# Designing a minibinder for a DinB-like protein

The target is a DinB-like domain-containing protein from Gemmatimonadaceae.

Target sequence: MIPLLRSVLRRSFDGHSWHGPSLADVLDGVDARTALAHPVAGAHSIWELTHHLTAWTREVTRRLEGQPAAMPREGDWPERVDDAGDVEARWRALRDELTAARGALLAAVEAFPPARLDERVGTSDDAAVGGQATFAGMLVGLAEHNAYHGGQITLLRRALS

Starting binder: NSFGDFSKEEFLEQIRLFISYLKEAYEETDDEHDKEFLAYEIEIMEDAEEIKENLSDEEFAELKEFGSGEDQQPFKDFLEELNQ

Co-folded model of the target and the binder:
């Protein structure tokens, strides 16, 4: 189990991912109106998915830095996204937050001791937020989560084009 | 309502469906940037499928937070609509 997880992590964070398209590239050219749209009933918008990815990226970074596992402080999903104010500036700010969160994550992964990858993350609260996972499992899960939601964003972009 | 609510078998079923839809979109698009994004997403999701397939149920439960379970029905509805 662990050797396979370590191999996937290297490809995702140190190798193939660095030379492949990023989530920021998937969002390039998406304006606020497109990001707010709900073209599929019951599915999340690109804006909601972008918030969700940012929130979990920051939460995982905090866990790597020694905080116990918890629900993201930013919220799992945004409670409400409206078009109030300068909506394009708000959308750009969210995209900038995602870019910054990714940078902080990558730095935390680089600093994280490989000998600790088999340790459990631990939780102060709800086991449903991944407190039983190892750090290796959490990081592989995050890469998968980002690819999963990145794929949803790509399909939504095409539906709205 | 979290990724941890699905069994390993249910998760694998969903991820295989998702991969098939991404591959369908890959074949349908003429946009080279979309092809690059989809190829990358397919590669990562196939790696995820391989990892999860090789886990025991106990080991899978340790990874459940990011198993995509919370989005299962809305995501299935999404892909079905795209194929209409």

All structures and outcomes here are computed predictions, and none has been confirmed by experiment.

## The binder's loops and central helices

What does Ser2→Gly + Ser68→Tyr do to the starting binder, the first parent? Both are loop residues: Ser2 grazes target Ala128, and Ser68 has no stable partner.

Result: Computed binding goes down sharply, and the variant cannot be placed reliably on the target. Extra flexibility from glycine or crowding by tyrosine could be responsible, but there are no contacts to check. The parent stays.

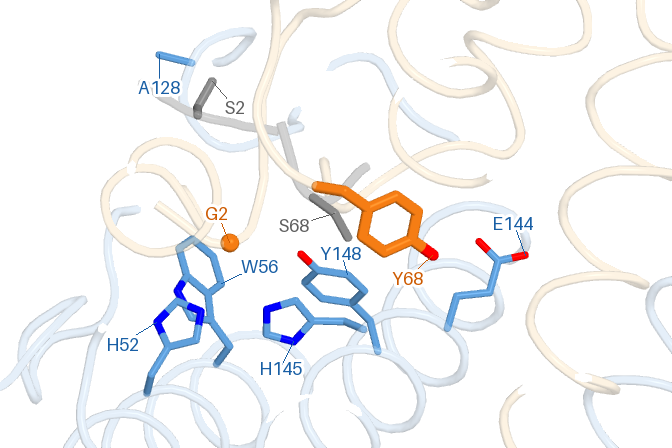
Ser68→Tyr and Ser2→Gly near target Trp56, Ala128 and Tyr148, with old side chains gray, new ones orange and target residues blue. Dashes in these pictures mark polar contacts in a single prediction; the description keeps to bonds found in a majority of the models.

How does Phe3→Trp + Glu62→Ile fare? Binder Phe3, in a loop, has no lasting contact, while Glu62 in helix 3 brushes target Arg120.

Result: The modelled interface deteriorates badly, so the parent is kept. Trp3 reaches target Tyr148, and Ile62 lies against target Gln132 and Ala133. These added contacts do not explain the loss.

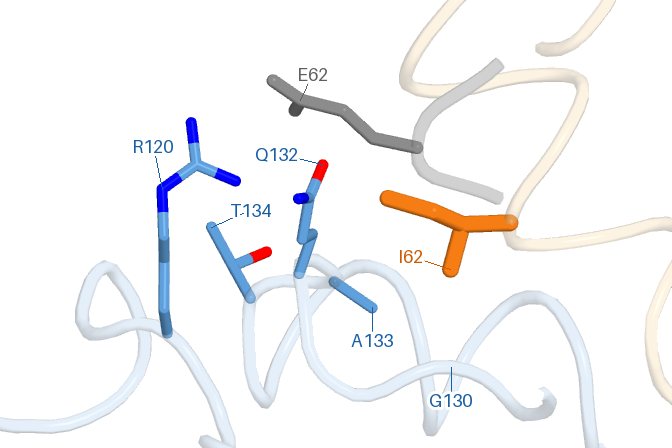
Glu62→Ile with target Arg120, Gln132 and Ala133.

What about Glu41→Asn + Ser68→Glu? Glu41, in the binder's helix 2, rests on target Ala147, Gly150 and Gly151, while Ser68 has no regular partner.

Result: The modelled interaction gets stronger, and this variant becomes the parent. Asn41 keeps only target Ala147, and Glu68 just reaches target Ala128. A short, neutral side chain may suit the alanine and glycine patch, which has no charge to offset a glutamate, though either swap could account for the gain.

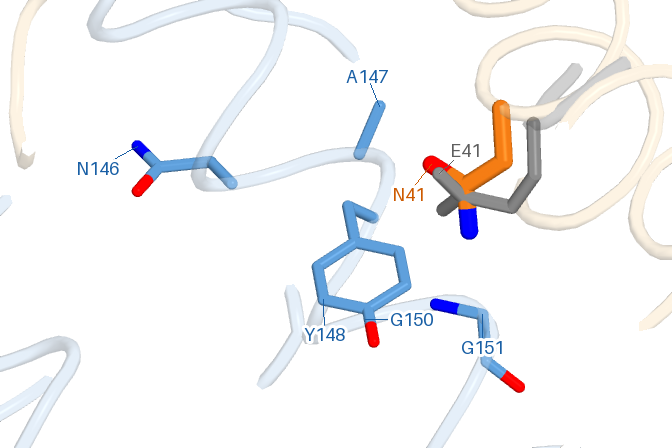
Glu41→Asn with target Ala147, Gly150 and Gly151.

## Around the target's C-terminal helix

What follows from His33→Gln + Phe75→Trp? His33 in binder helix 2 skims target Asp25 and Val26, and Phe75 in helix 4 sits against target Tyr148.

Result: Computed binding goes up by a wide margin, and both swaps are carried forward. The binder shifts, setting Trp75 against target Ala43, Gln152, Leu155 and Leu156, while Gln33 remains a light contact. Binder Phe3 now meets target Tyr148, and binder Phe66 reaches target Met138. The larger ring plausibly covers the leucine patch well, but its effect cannot be separated from Gln33 or the new pose.

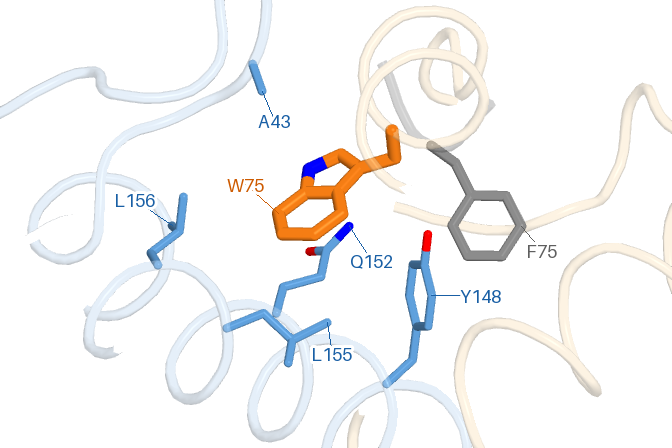
Phe75→Trp, with the old binder laid onto the new pose, beside target Ala43, Tyr148, Gln152, Leu155 and Leu156.

How does the design respond to Phe11→Tyr + Glu28→Thr + Met45→Leu + Gly67→Thr? In binder helix 1, Phe11 has no stable contact and Glu28 forms a salt bridge with target Arg158. Met45 in helix 2 touches target Ala147 and Tyr148, and loop residue Gly67 grazes target Ala128.

Result: The modelled interface improves, giving a new parent with all four swaps. Tyr11 hydrogen-bonds to target Glu144, and Thr28 to target Arg158. Leu45 keeps methionine's partners, while Thr67 has none. The pose shifts again, bringing binder Asn1 and Phe3 onto target Trp56. Tyrosine's hydroxyl offers a bond that phenylalanine cannot make, which may be part of the gain.

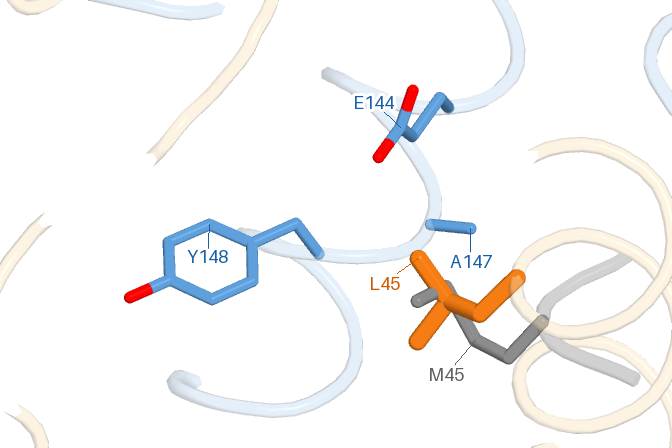
Met45→Leu with target Glu144, Ala147 and Tyr148.

## Polar contacts along helices 2 and 3

What happens with Glu36→Ala + Asp47→Leu in binder helix 2? Glu36 leans on target Pro21, and Asp47 makes a salt bridge with target Arg11.

Result: Computed binding holds about level, and the parent stays. Ala36 still touches the proline, while Leu47 only brushes target Val8 and Arg11. The salt bridge appears dispensable, perhaps because water competes for these charges.

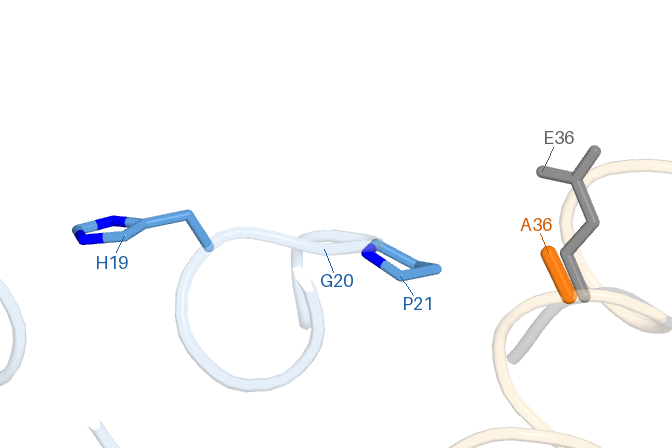
Glu36→Ala with target His19, Gly20 and Pro21.

Where does Asn41→Arg + Glu65→Gly lead? Binder Asn41 touches target Ala147. Glu65, in the loop after helix 3, lies against target Trp56 and Gly130, pairs with target Arg63 and hydrogen-bonds to the Gly130 backbone.

Result: The modelled interaction gets weaker, and the swaps are dropped. Arg41 still meets target Ala147, but Gly65 retains only a faint touch on target Gly130. Binder Phe66 also loses target His145. Removing the glutamate may loosen this loop, although a long, charged arginine on the flat Ala147 patch could also be costly.

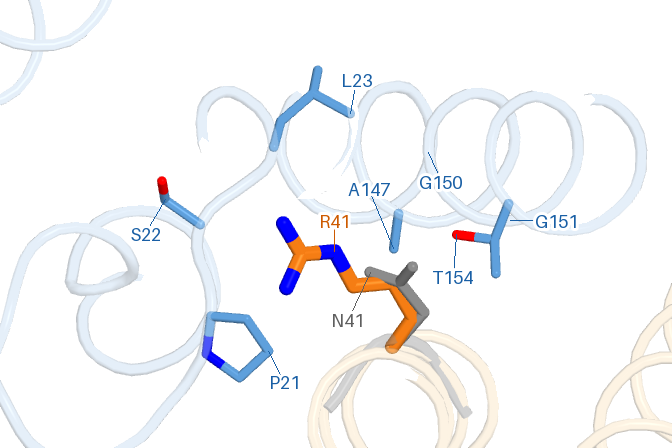
Asn41→Arg with target Pro21, Ala147, Gly150, Gly151 and Thr154.

What is the effect of Glu62→Asn + Leu82→Met? Binder Glu62 now forms a salt bridge with target Arg120 and touches target Gln132. Leu82, in helix 4, rests on target Ala159.

Result: The modelled interface is about as good as before, so the parent remains. Asn62 keeps target Gln132 without the salt bridge, and Met82 takes over the nonpolar contact with target Ala159. This charge pair also seems to add little.

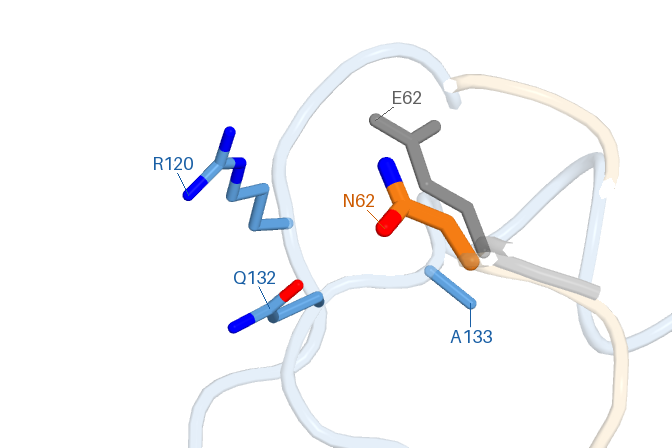
Glu62→Asn with target Arg120, Gln132 and Ala133.

## Aromatic contacts and their neighbours

What comes of Leu45→Met + Glu65→Gln + Gln72→Pro + Trp75→Phe? Binder Leu45 touches target Ala147 and Tyr148, and Glu65 engages target Trp56, Arg63 and Gly130. In helix 4, Gln72 hydrogen-bonds to target Tyr148, while Trp75 covers target Val40, Ala43, Gln152, Leu155 and Leu156.

Result: Computed binding goes down steeply, and the variant is set aside. Met45 keeps the same partners, but Gln65 holds only target Gly130, Pro72 has no lasting contact, and Phe75 gives up target Val40 and Ala43. Binder Asn1 also leaves target Trp56. Proline may disturb helix 4, and the lost Glu65 salt bridge echoes the Gly65 variant, but no single cause is isolated.

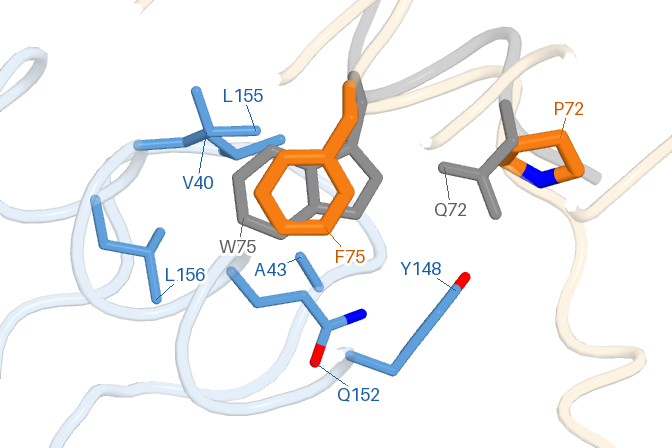
Trp75→Phe and Gln72→Pro with target Val40, Ala43, Tyr148, Leu155 and Leu156.

How does Phe37→Met + Leu63→Ile compare with the parent? Phe37 in binder helix 2 spans target Pro21, Ser22, Leu23, Val26 and Gly150. Leu63 in helix 3 lies on target Gly137.

Result: There is no clear change in the modelled interaction, and the parent is retained. Met37 keeps target Pro21 and Leu23, and Ile63 stays on the glycine. A nonpolar side chain without a ring seems sufficient at 37.

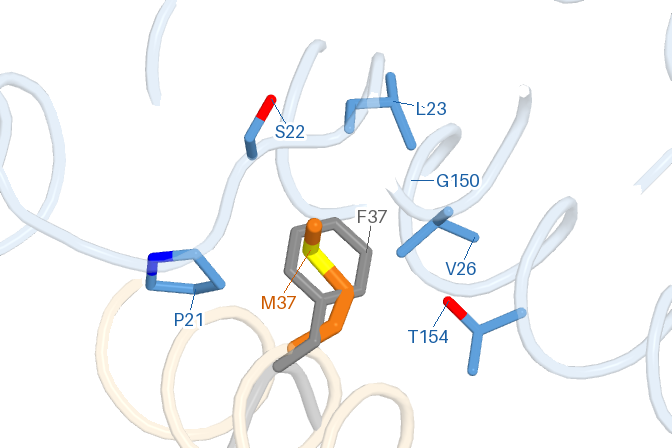
Phe37→Met with target Pro21, Ser22, Leu23, Val26 and Gly150.

What does Phe3→Ile + Glu62→Trp bring? Binder Phe3 sits against target Trp56 and Met71, while Glu62 meets target Arg120 and Gln132.

Result: Computed binding is essentially unchanged, as is the parent. Ile3 has no stable partner, and Trp62 lies against the same two target residues as the glutamate did. Both positions look tolerant in this pose, unless a gain at one masks a loss at the other.

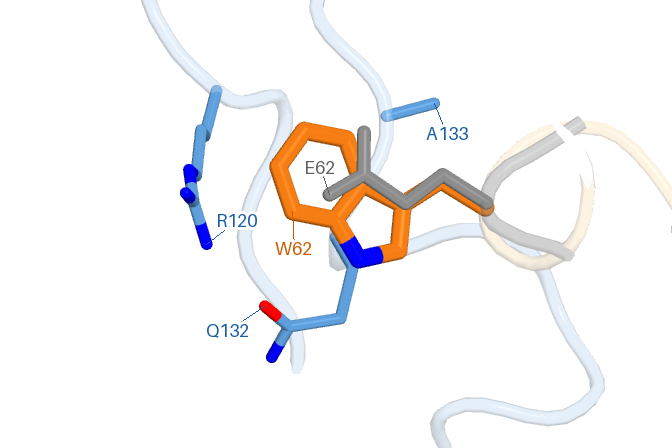
Glu62→Trp with target Arg120, Gln132 and Ala133.

And Phe3→Met + Asn41→Glu + Ile51→Asn + Leu82→Asp? Binder Phe3 touches target Trp56 and Met71, and Asn41 touches target Ala147. Ile51, in helix 2, meets target Leu4, and Leu82 meets target Ala159.

Result: The modelled interface deteriorates severely, with no dependable pose, and the parent stands. Three swaps put polar or charged groups against nonpolar target residues, which may be too costly in combination. Without contacts to inspect, that remains an inference.

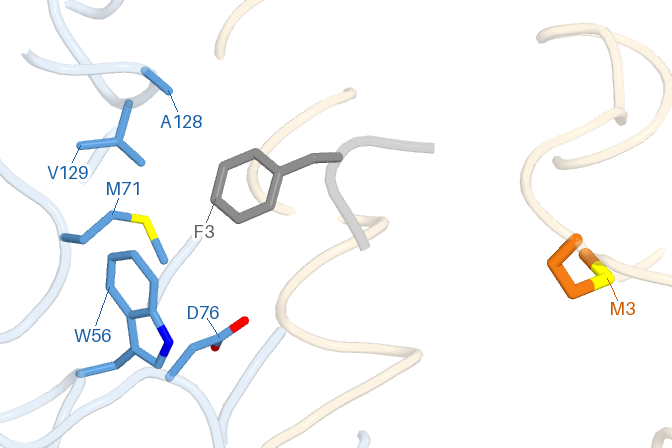
Phe3→Met, with the variant laid onto the parent's pose, near target Trp56, Met71 and Ala128.

What if two charges are removed by Asp47→Asn + Glu68→Gln? Binder Asp47 pairs with target Arg11, while Glu68 now lies on target Tyr148 and hydrogen-bonds to target His149.

Result: The modelled interaction stays much the same, and neither swap is kept. Asn47 loses the arginine, and Gln68 keeps the tyrosine without the hydrogen bond. Neither charge appears essential, which agrees with the Leu47 variant.

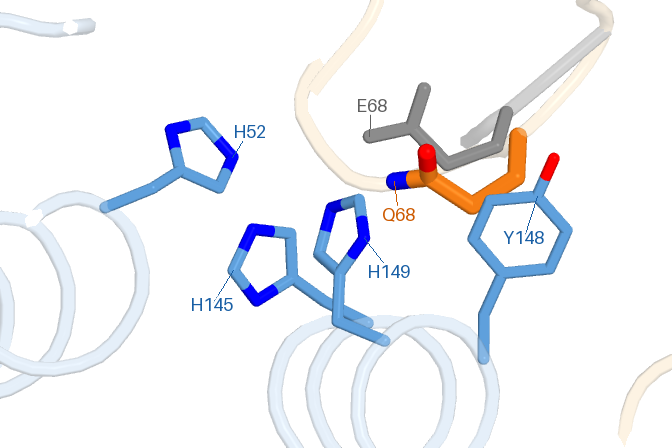
Glu68→Gln with target His145, Tyr148 and His149.

## Helix 4 and the rim of the interface

How does the binder take Leu63→Val + Phe78→Met? Leu63 rests on target Gly137, and Phe78 in helix 4 contacts target Pro39, Val40 and Ala159.

Result: Computed binding hardly moves, leaving the parent in place. The shorter Val63 only grazes target Ala133, while Met78 touches target Val40, Leu155 and Ala159. Flexible methionine probably covers this nonpolar surface about as well as the ring.

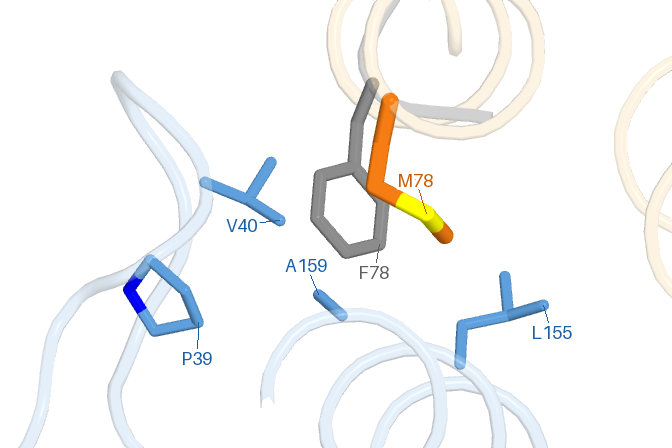
Phe78→Met with target Pro39, Val40, Leu155 and Ala159.

What happens when Trp75→Met + Phe78→Met replaces both rings? Binder Trp75 covers target Val40, Ala43, Gln152, Leu155 and Leu156, beside Phe78 on target Pro39, Val40 and Ala159.

Result: The modelled interface neither improves nor deteriorates appreciably, and the parent continues. Met75 holds target Val40 and Leu155, and Met78 holds target Val40 and Ala159. Although tryptophan arrived with a large predicted gain, other nonpolar packing can apparently serve in this parent.

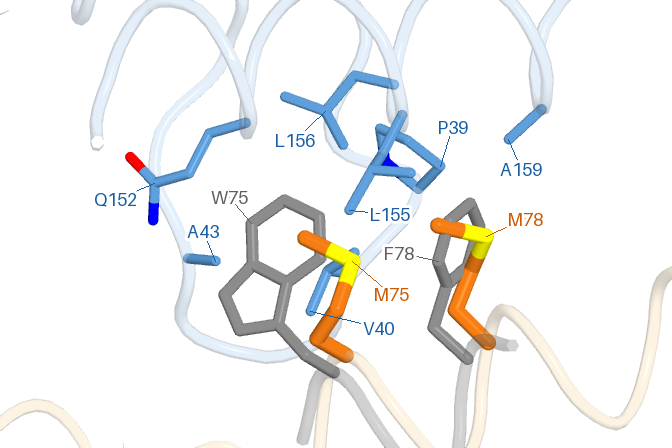
Phe78→Met and Trp75→Met with target Val40, Leu155, Leu156 and Ala159.

What does Asn1→Val + Ala48→His change? Asn1, at the binder's N-terminus, hydrogen-bonds to target His52, Trp56 and His145. Ala48 in helix 2 touches target Glu144.

Result: Computed binding remains similar, so the swaps are not adopted. Val1 bonds to both target histidines through its backbone and lies against target Trp56, which may explain why asparagine is replaceable. His48 reaches target Val140 as well as Glu144, with no evident benefit.

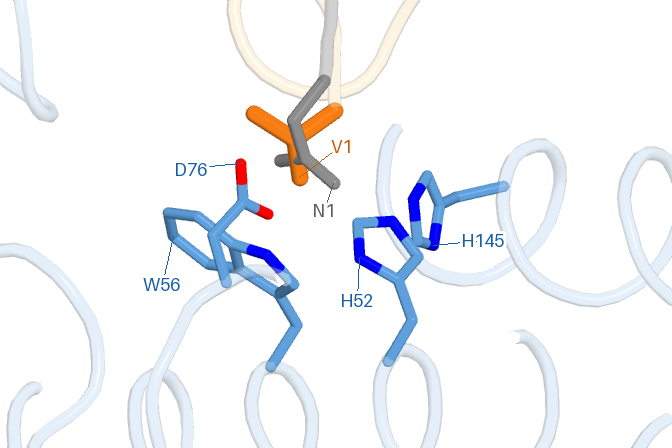
Asn1→Val with target His52, Trp56 and His145.

What does trimming helix 2 with Tyr40→Ala + Ile51→Ala do? Binder Tyr40 lies against target Arg11 and Ser12 and hydrogen-bonds to the Ser12 backbone. Ile51 touches target Leu4.

Result: The modelled interaction is about as strong as the parent's, and the parent stays. Neither alanine keeps a stable contact, suggesting that this edge along the target's N-terminal helix contributes little.

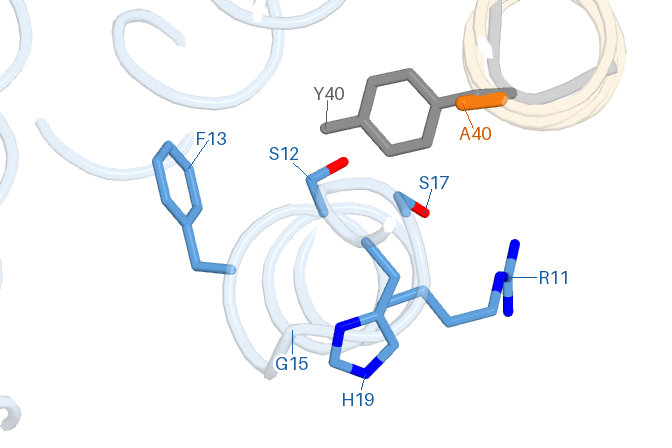
Tyr40→Ala with target Arg11, Ser12 and His19.

## What the target wants from a binder

The best design is the parent carrying Phe11→Tyr + Glu28→Thr + His33→Gln + Glu41→Asn + Met45→Leu + Gly67→Thr + Ser68→Glu + Phe75→Trp. Its computed binding is far stronger than the starting binder's, and its interface is predicted with confidence.

Final binder: NSFGDFSKEEYLEQIRLFISYLKEAYETTDDEQDKEFLAYNIEILEDAEEIKENLSDEEFAELKEFTEGEDQQPWKDFLEELNQ

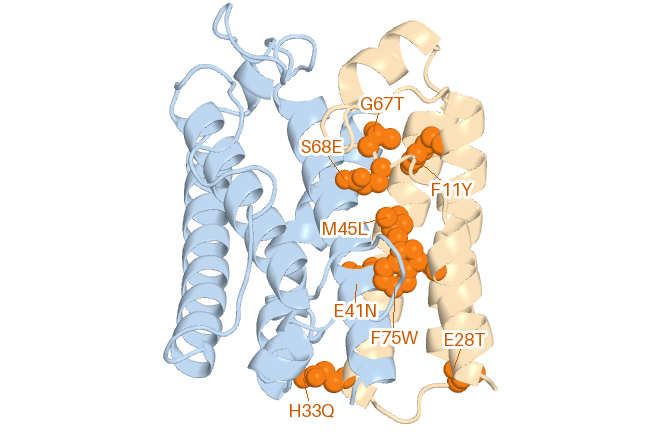
The whole final complex, with the target pale blue, the binder pale orange and side chains that differ from the start as orange spheres.

The predictions favor nonpolar coverage of the target's C-terminal helix, from Ala147 to Ala159. Binder Phe18, Leu22, Leu38, Ile44 and Leu45 line it, along with Trp75, Phe78 and Leu82, while binder Phe66 sits among target Trp56, Val60, Met138 and Leu142. Positions 18, 22, 38, 44 and 66 were never varied, so their importance is inferred from contacts alone. Positions 37, 75, 78 and 82 accept methionine, suggesting that nonpolar character counts for more than a particular shape.

Among polar residues, the predictions favor a short, neutral Asn41 over target Ala147, a Tyr11 hydroxyl toward target Glu144, Glu65 beside target Arg63, and Gln72 toward target Tyr148, though none was tested alone. The salt bridges at binder 47 and 62 and the large side chains at 40 and 51 appear optional.

Changes to avoid, each seen only in combination, are a long charged residue at 41, loss of the glutamate at 65, proline at 72 and aspartate at 82. On the starting binder, the predictions also disfavor pairing Gly2 with Tyr68, or Trp3 with Ile62.